The binder covered a patch of a DUF1090 domain-containing protein from Enterobacteriaceae, made up of two helical stretches and the loop at the end of the chain. The helices offered a mix of charged, polar and greasy side chains, and the loop carried a pair of tryptophans. Nothing here was measured at the bench: every structure and every outcome is a computed prediction.

Target sequence: MKKYSLLLGLAIATGSLNTALAAEDCATRRVALERELHIAEQYNHHRKAAGLRQALAEVKAHCTPESVTAENRAEIRKLKRKVEDKQRALRETEEDLAEARHKGDGEKIVKYRRKLAEKRGELREAQMRLGEARGDRGWWE

Starting binder: LEEKIRQIEELAEMARSQEAQSKLIVGITHLENLQAEGAPPEDLERLGQKILRAARRLIEADHNQ

Here is the predicted structure of the unmutated complex.
């Protein structure tokens, strides 16, 4: 499969795809805050409503396609570090299990096998979050 | 299906980039979720083969960078 030329799509109709997605995200943020604000006002949660009004004003003033793109890059970097941390924790647990097996310590073997399964799950969850932030759902299509 | 998932897991261990590794994990989890939801076995085999083929191409590209 080959990506087709955008000449037929005309830039005026769609604009930059990255810019359009970022602008839509800013609108989504405004709608979400407005909904939360209405709920807080409906229940007379005055301090929460005041905080939501300030957050809404900040989104209206500062949410731009550029700021959303920078936030996405920062989130991806943070998630990459989390994956690296989980990989390190997994390796440490593998070493602990290897030592327990070498010593023949049955109780520690059971303990570290359970911990290893837990660390594998944590790594998988971190890798999934990274893939979602990168937009990798259905990458095999 | 479980053999295909195992092969995709092996490819994920071979990945050099976090991008490739994360993509392969997304594919494995998708197959496992569909299996847990009771998807028809024929559909799982077809999708599993599709993801495995894509995974092999992904690793080839990953290793050529």

The binder was a 65-residue helical miniprotein, so any residue numbered above 65 belongs to the target. Its second helix ran along the target's helices and reached the loop, where its third helix joined in around W139 and W140. At each step, a script made one mutation in the running best, and the result was compared with that design.

Following E42A, predicted binding to the target was essentially unaltered. Position 42, in the binder's third helix, made no lasting contact with the target as either glutamate or alanine, which probably explains the indifference. The binder's I25 picked up a contact with R124, but the starting design remained the running best.

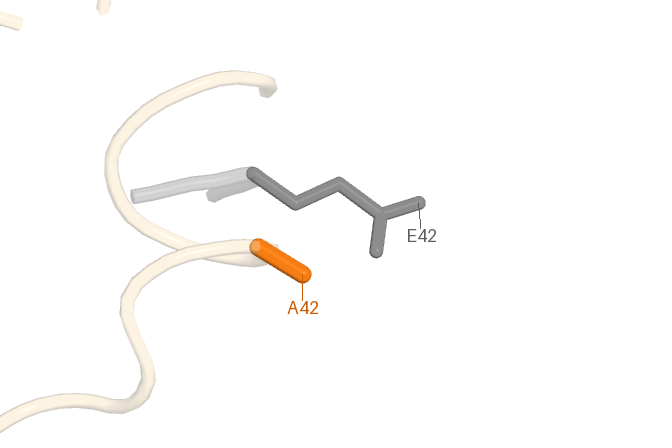
Close-up of E42A, with no target residue near enough to draw; in these views the old side chain is gray, the new one orange and target residues blue. Here and below, any dashes link polar atoms that lie close in one sampled model; the text goes by what most predictions agree on, which may be fewer bonds.

Next came Q18I, and the predicted verdict was a large gain. In the second helix, glutamine had rested against the target's K80 and hydrogen-bonded to its backbone. Isoleucine lay against V83 and E84 instead. A branched hydrocarbon probably suited the valine and the carbon stem of the glutamate, enough to outweigh both the lost hydrogen bond and a lost salt bridge between the binder's E19 and R134. Q18I became the running best.

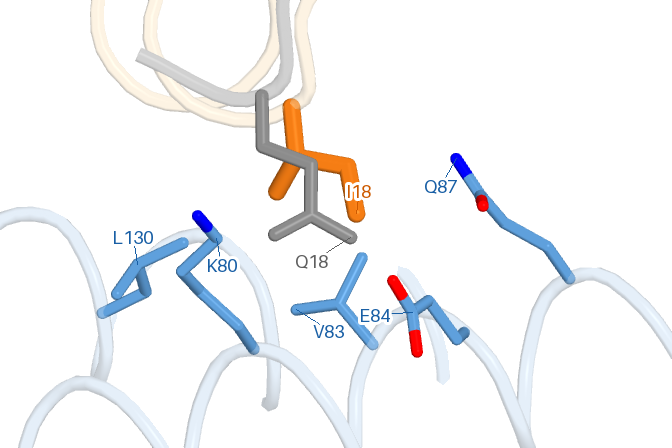
Q18I with target residues K80, V83, E84, Q87 and L130.

Engineered into the running best, E19S greatly loosened predicted binding. The binder's glutamate had by now formed a salt bridge with K80 while leaning on R134. Serine managed a hydrogen bond to R134 but lost the bridge, and the binder's V26 slipped off W139. A short, neutral side chain seemed a poor substitute for an acid between two positive charges.

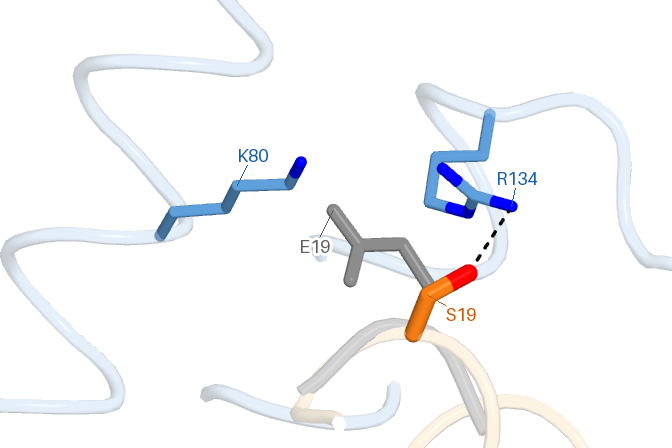
E19S with target residues K80 and R134.

Predicted affinity with I18N was badly compromised. Asparagine traded the packing on V83 and E84 for a hydrogen bond to Q87. The binder's Q21 gained a contact with Q127, while V26 lost W139. Asparagine is close to isoleucine in size, so the result suggested that greasy character mattered here.

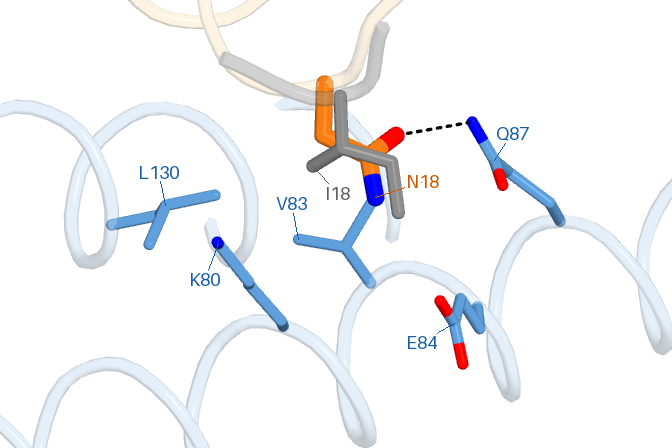
I18N with target residues K80, V83, E84, Q87 and L130.

After Q21W, predicted binding fell sharply. The glutamine, in the second helix, had hydrogen-bonded to the target's Q87. With tryptophan there, the binder could no longer be placed reliably, leaving no new contacts to read. The large ring may have been too bulky for a spot where two amides had paired.

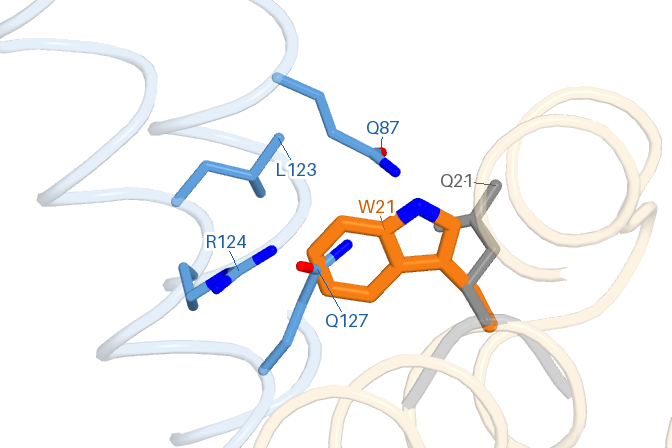
Q21W laid onto the earlier design's pose, with target residues Q87, L123, R124 and Q127.

For V26Q, the computed verdict was a heavy loss. Valine had nestled against M128, G131 and W139, where the target's helix met its loop, and the glutamine variant found no convincing position. An amide tucked into such surroundings would probably give up its bonds to water and get little back.

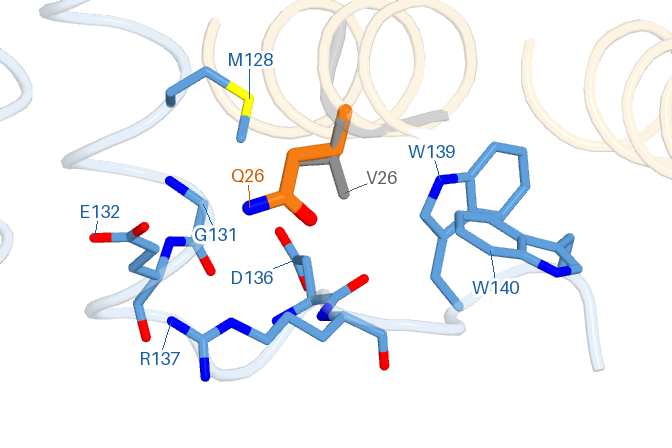
V26Q laid onto the earlier design's pose, with target residues including M128, G131 and W139.

Introducing E19W loosened predicted binding. Tryptophan spread across I76, K80, L130 and R134, but could not keep glutamate's salt bridge to K80. Elsewhere in the binder, I18 swapped E84 for K80, and K23 formed a salt bridge with D136. The broader contact may explain why the setback was milder than with serine, yet both results pointed to the value of the negative charge.

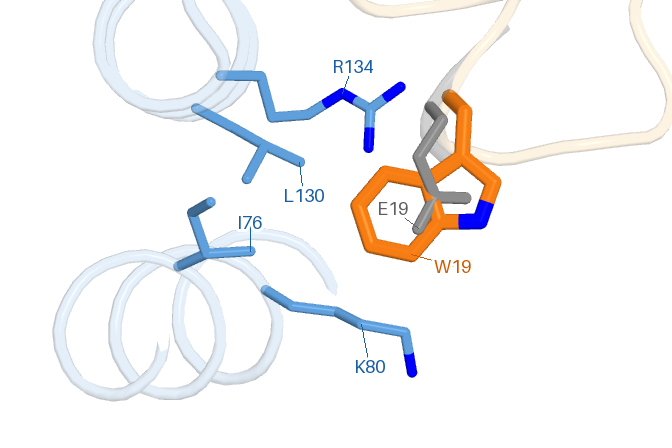
E19W with target residues I76, K80, L130 and R134.

With I51Y, expected affinity was severely compromised. Isoleucine in the third helix had pressed against the target's W140, whereas the tyrosine variant had no dependable pose. Aromatic rings can pair well with tryptophan, but this longer, rigid side chain may have crowded the space W140 occupied.

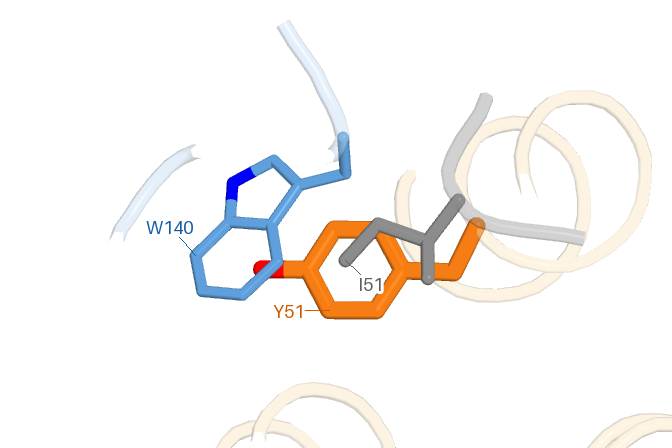
I51Y with target residue W140.

Following K50Y, predicted binding was greatly reduced. The binder's lysine had formed a salt bridge with E141, the target's terminal residue. Tyrosine could not supply that charge, and the modelled complex became uncertain. The missing ion pair was a plausible cause, though the added ring could also have contributed.

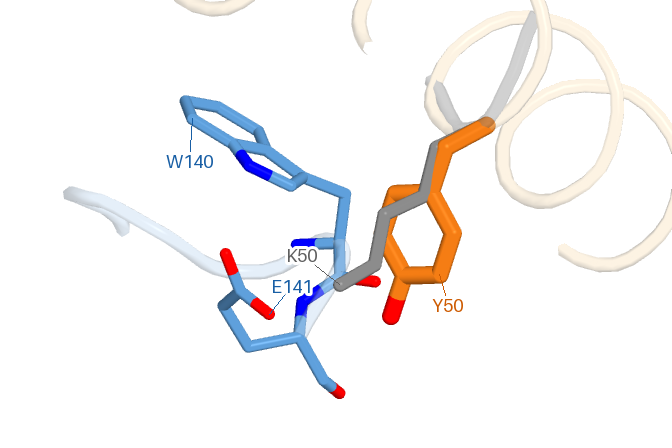
K50Y laid onto the earlier design's pose, with target residues W140 and E141.

The predicted verdict on G27L was a large loss. This glycine in the second helix had only grazed W139 and W140, and with leucine no trustworthy arrangement emerged. Glycine is usually a poor helix former, but here its lack of a side chain probably left room for the target's tryptophans.

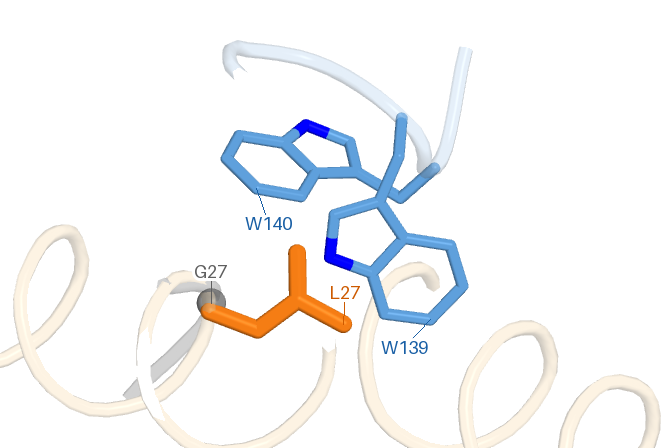
G27L laid onto the earlier design's pose, with target residues W139 and W140.

Placed in the running best, I18S loosened predicted binding drastically. Serine merely brushed K80, giving up isoleucine's hold on V83 and E84. The binder's E19 regained its salt bridge with R134, but S22 lost a hydrogen bond to the backbone of Q127, and V26 lost W139. Like glutamine and asparagine, serine appeared too polar to do isoleucine's job.

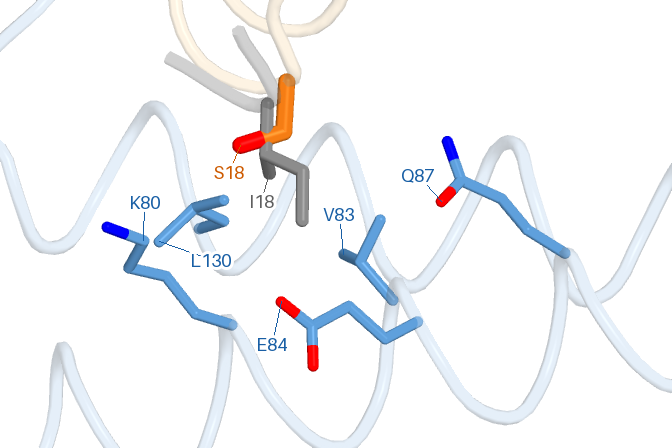
I18S with target residues K80, V83, E84, Q87 and L130.

Modelled affinity for E32Y was compromised. Glutamate, farther along the second helix, had made a salt bridge with the target's R124. Tyrosine found no stable partner, and the binder's V26 again came away from W139. The charge pair at this edge of the site seemed to be doing useful work.

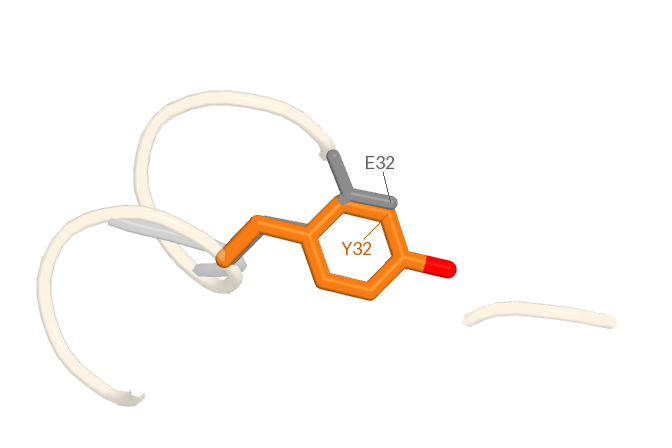
E32Y with the old binder laid onto the new pose and no target residue near enough to draw.

Following S22V, predicted binding was enhanced. The binder's serine had hydrogen-bonded to the backbone of Q127 and G131 while touching L130. Valine gave up those bonds and settled against Q127 and L130, and I18 added a contact with K80. Beside a leucine, a small hydrophobic side chain was apparently worth more than the hydroxyl. S22V joined Q18I in the running best.

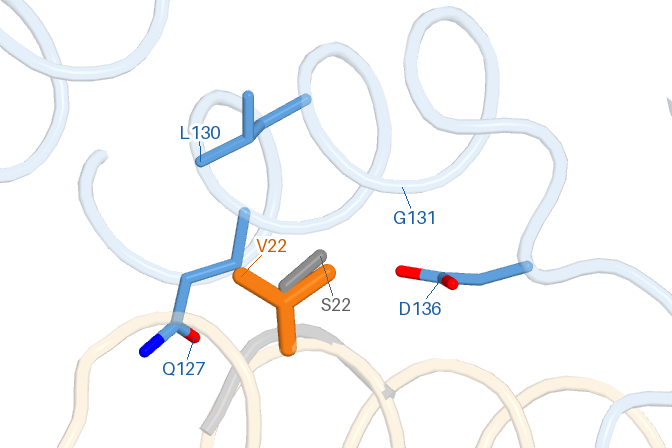
S22V with target residues Q127, L130, G131 and D136.

For L24Q, the prediction was a steep loss. Leucine in the second helix had lain against the target's W139, and the glutamine variant could not be positioned with confidence. The likely cost was replacing part of the greasy lining around that tryptophan with a polar group.

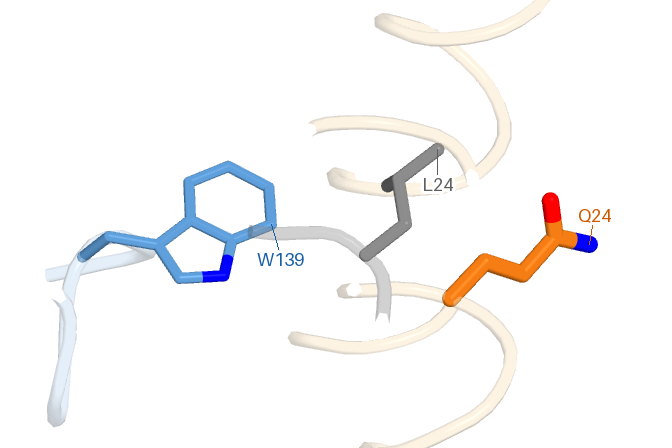
L24Q laid onto the earlier design's pose, with target residue W139.

Built into the running best, L47V roughly preserved predicted binding. Leucine in the third helix had made only glancing contact with W140. The shorter valine made none that lasted, while the binder's K50 came to rest on W140. Little seemed to depend on this fringe contact, and the mutation was not carried forward.

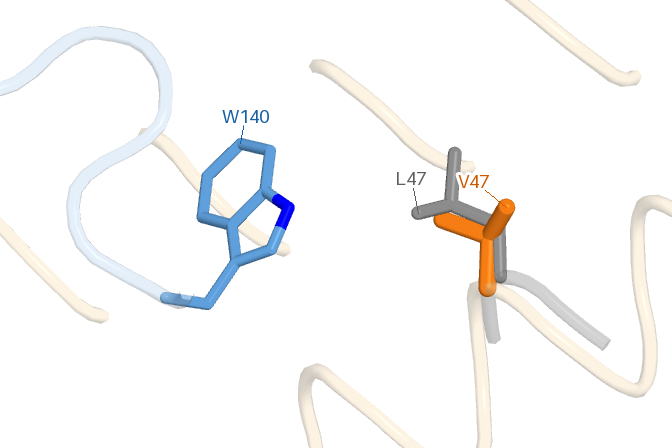
L47V with target residue W140.

Predicted affinity for A54W was heavily compromised. The small alanine in the third helix had touched both W139 and W140, and its replacement left the binder without a reliable pose. As at position 27, a large side chain probably claimed space that the target's own rings needed.

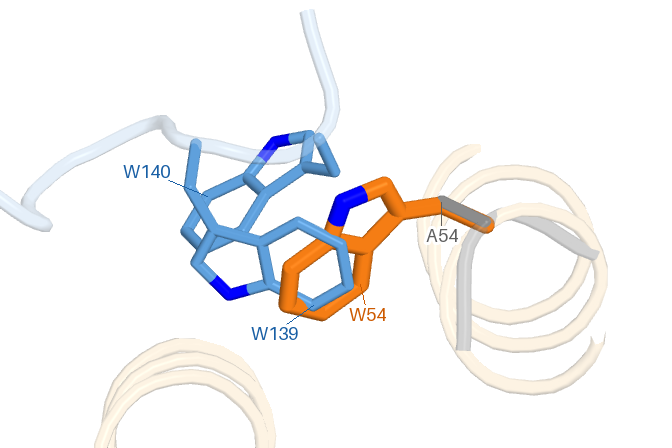
A54W laid onto the earlier design's pose, with target residues W139 and W140.

After V26K, predicted binding was much reduced. In the current running best, valine sat against M128, D136 and W139. With lysine the binder adopted a different pose, in which the new side chain only skimmed W139 and W140. The nearby acid, D136, was apparently not enough to make a positive charge welcome in the original site.

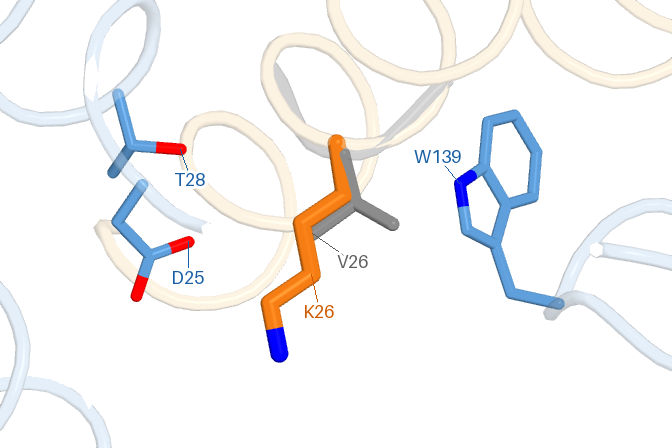
V26K with the old binder laid onto the new pose, showing the target's D25, T28 and W139.

The computed verdict on V26D was a major loss. Valine's contacts with M128, D136 and W139 gave way to a complex too uncertain to interpret. Aspartate is about as compact as valine, so bulk was an unlikely culprit. Burying a charge, especially beside the like-charged D136, was the more probable problem.

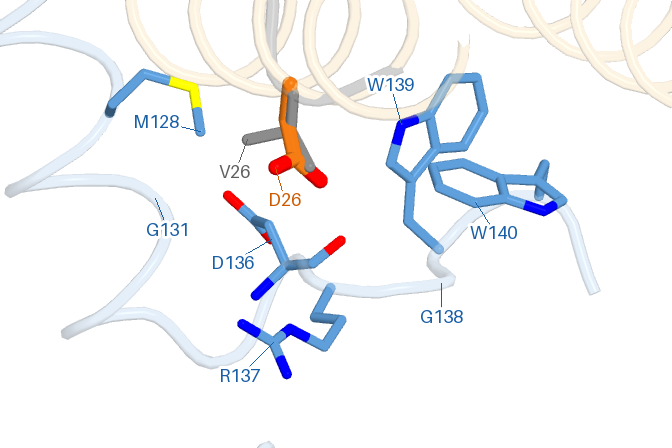
V26D laid onto the earlier design's pose, with target residues including M128, D136 and W139.

Put into the running best, V26R greatly weakened predicted binding. Arginine could in principle pair with D136 or stack on W139, but no credible pose replaced valine's fit against those residues and M128. An amide, an acid and two bases had all fared poorly here, suggesting that the site favored a nonpolar side chain.

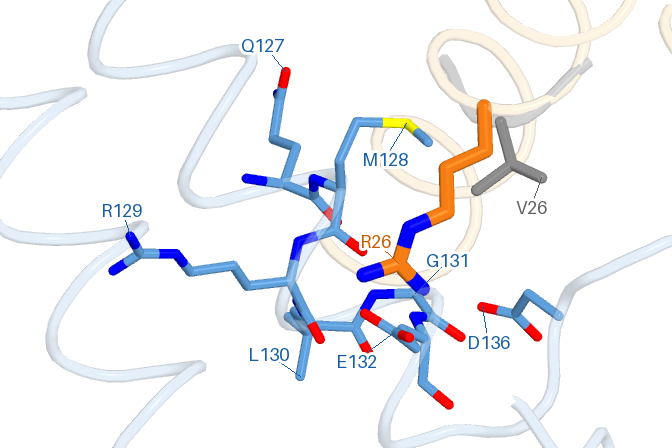
V26R laid onto the earlier design's pose, with target residues including M128, G131, E132 and D136.

The best design overall was Q18I/S22V. It had a confidently modelled interface and was predicted to bind far better than the starting design.

Final binder: LEEKIRQIEELAEMARSIEAQVKLIVGITHLENLQAEGAPPEDLERLGQKILRAARRLIEADHNQ

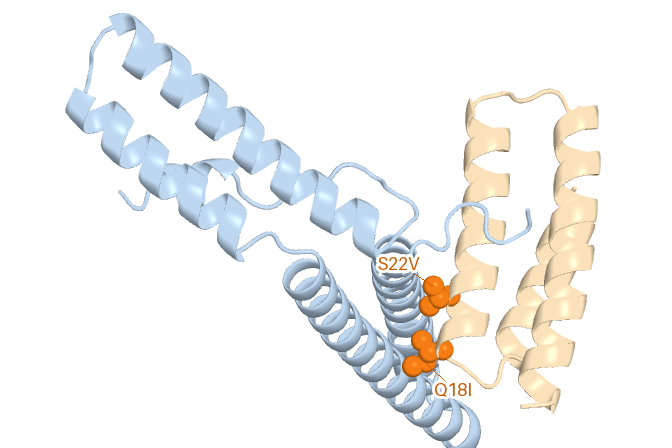
The whole final complex, with the target pale blue, the binder pale orange and the side chains that differ from the start as orange spheres.

Along the target's helices, the predictions favored modest hydrophobic side chains: isoleucine at binder position 18 against K80, V83 and E84, and valine at 22 against Q127 and L130. Both did better than polar residues that made hydrogen bonds. Valine at 26 bridged M128 and the loop, and no polar or charged replacement came close. The binder's I25 and T29 also covered M128, though neither was varied.

At the loop, the predictions favored a close-fitting, greasy cradle for W139 and W140. That meant leucine at 24, isoleucine at 51, and the tiny G27 and A54 leaving room for the rings, with the untested K23, H30 and L58 completing the contact. Around the rim, they favored matched polar partners: E19 with K80, Q21 with Q87, E32 with R124 and K50 with E141. Binder positions 42 and 47 tolerated the smaller residues tried. The changes to avoid, by these predictions, were polar groups at the greasy contacts, extra bulk beside the tryptophans, and aromatic rings in place of the rim's polar partners.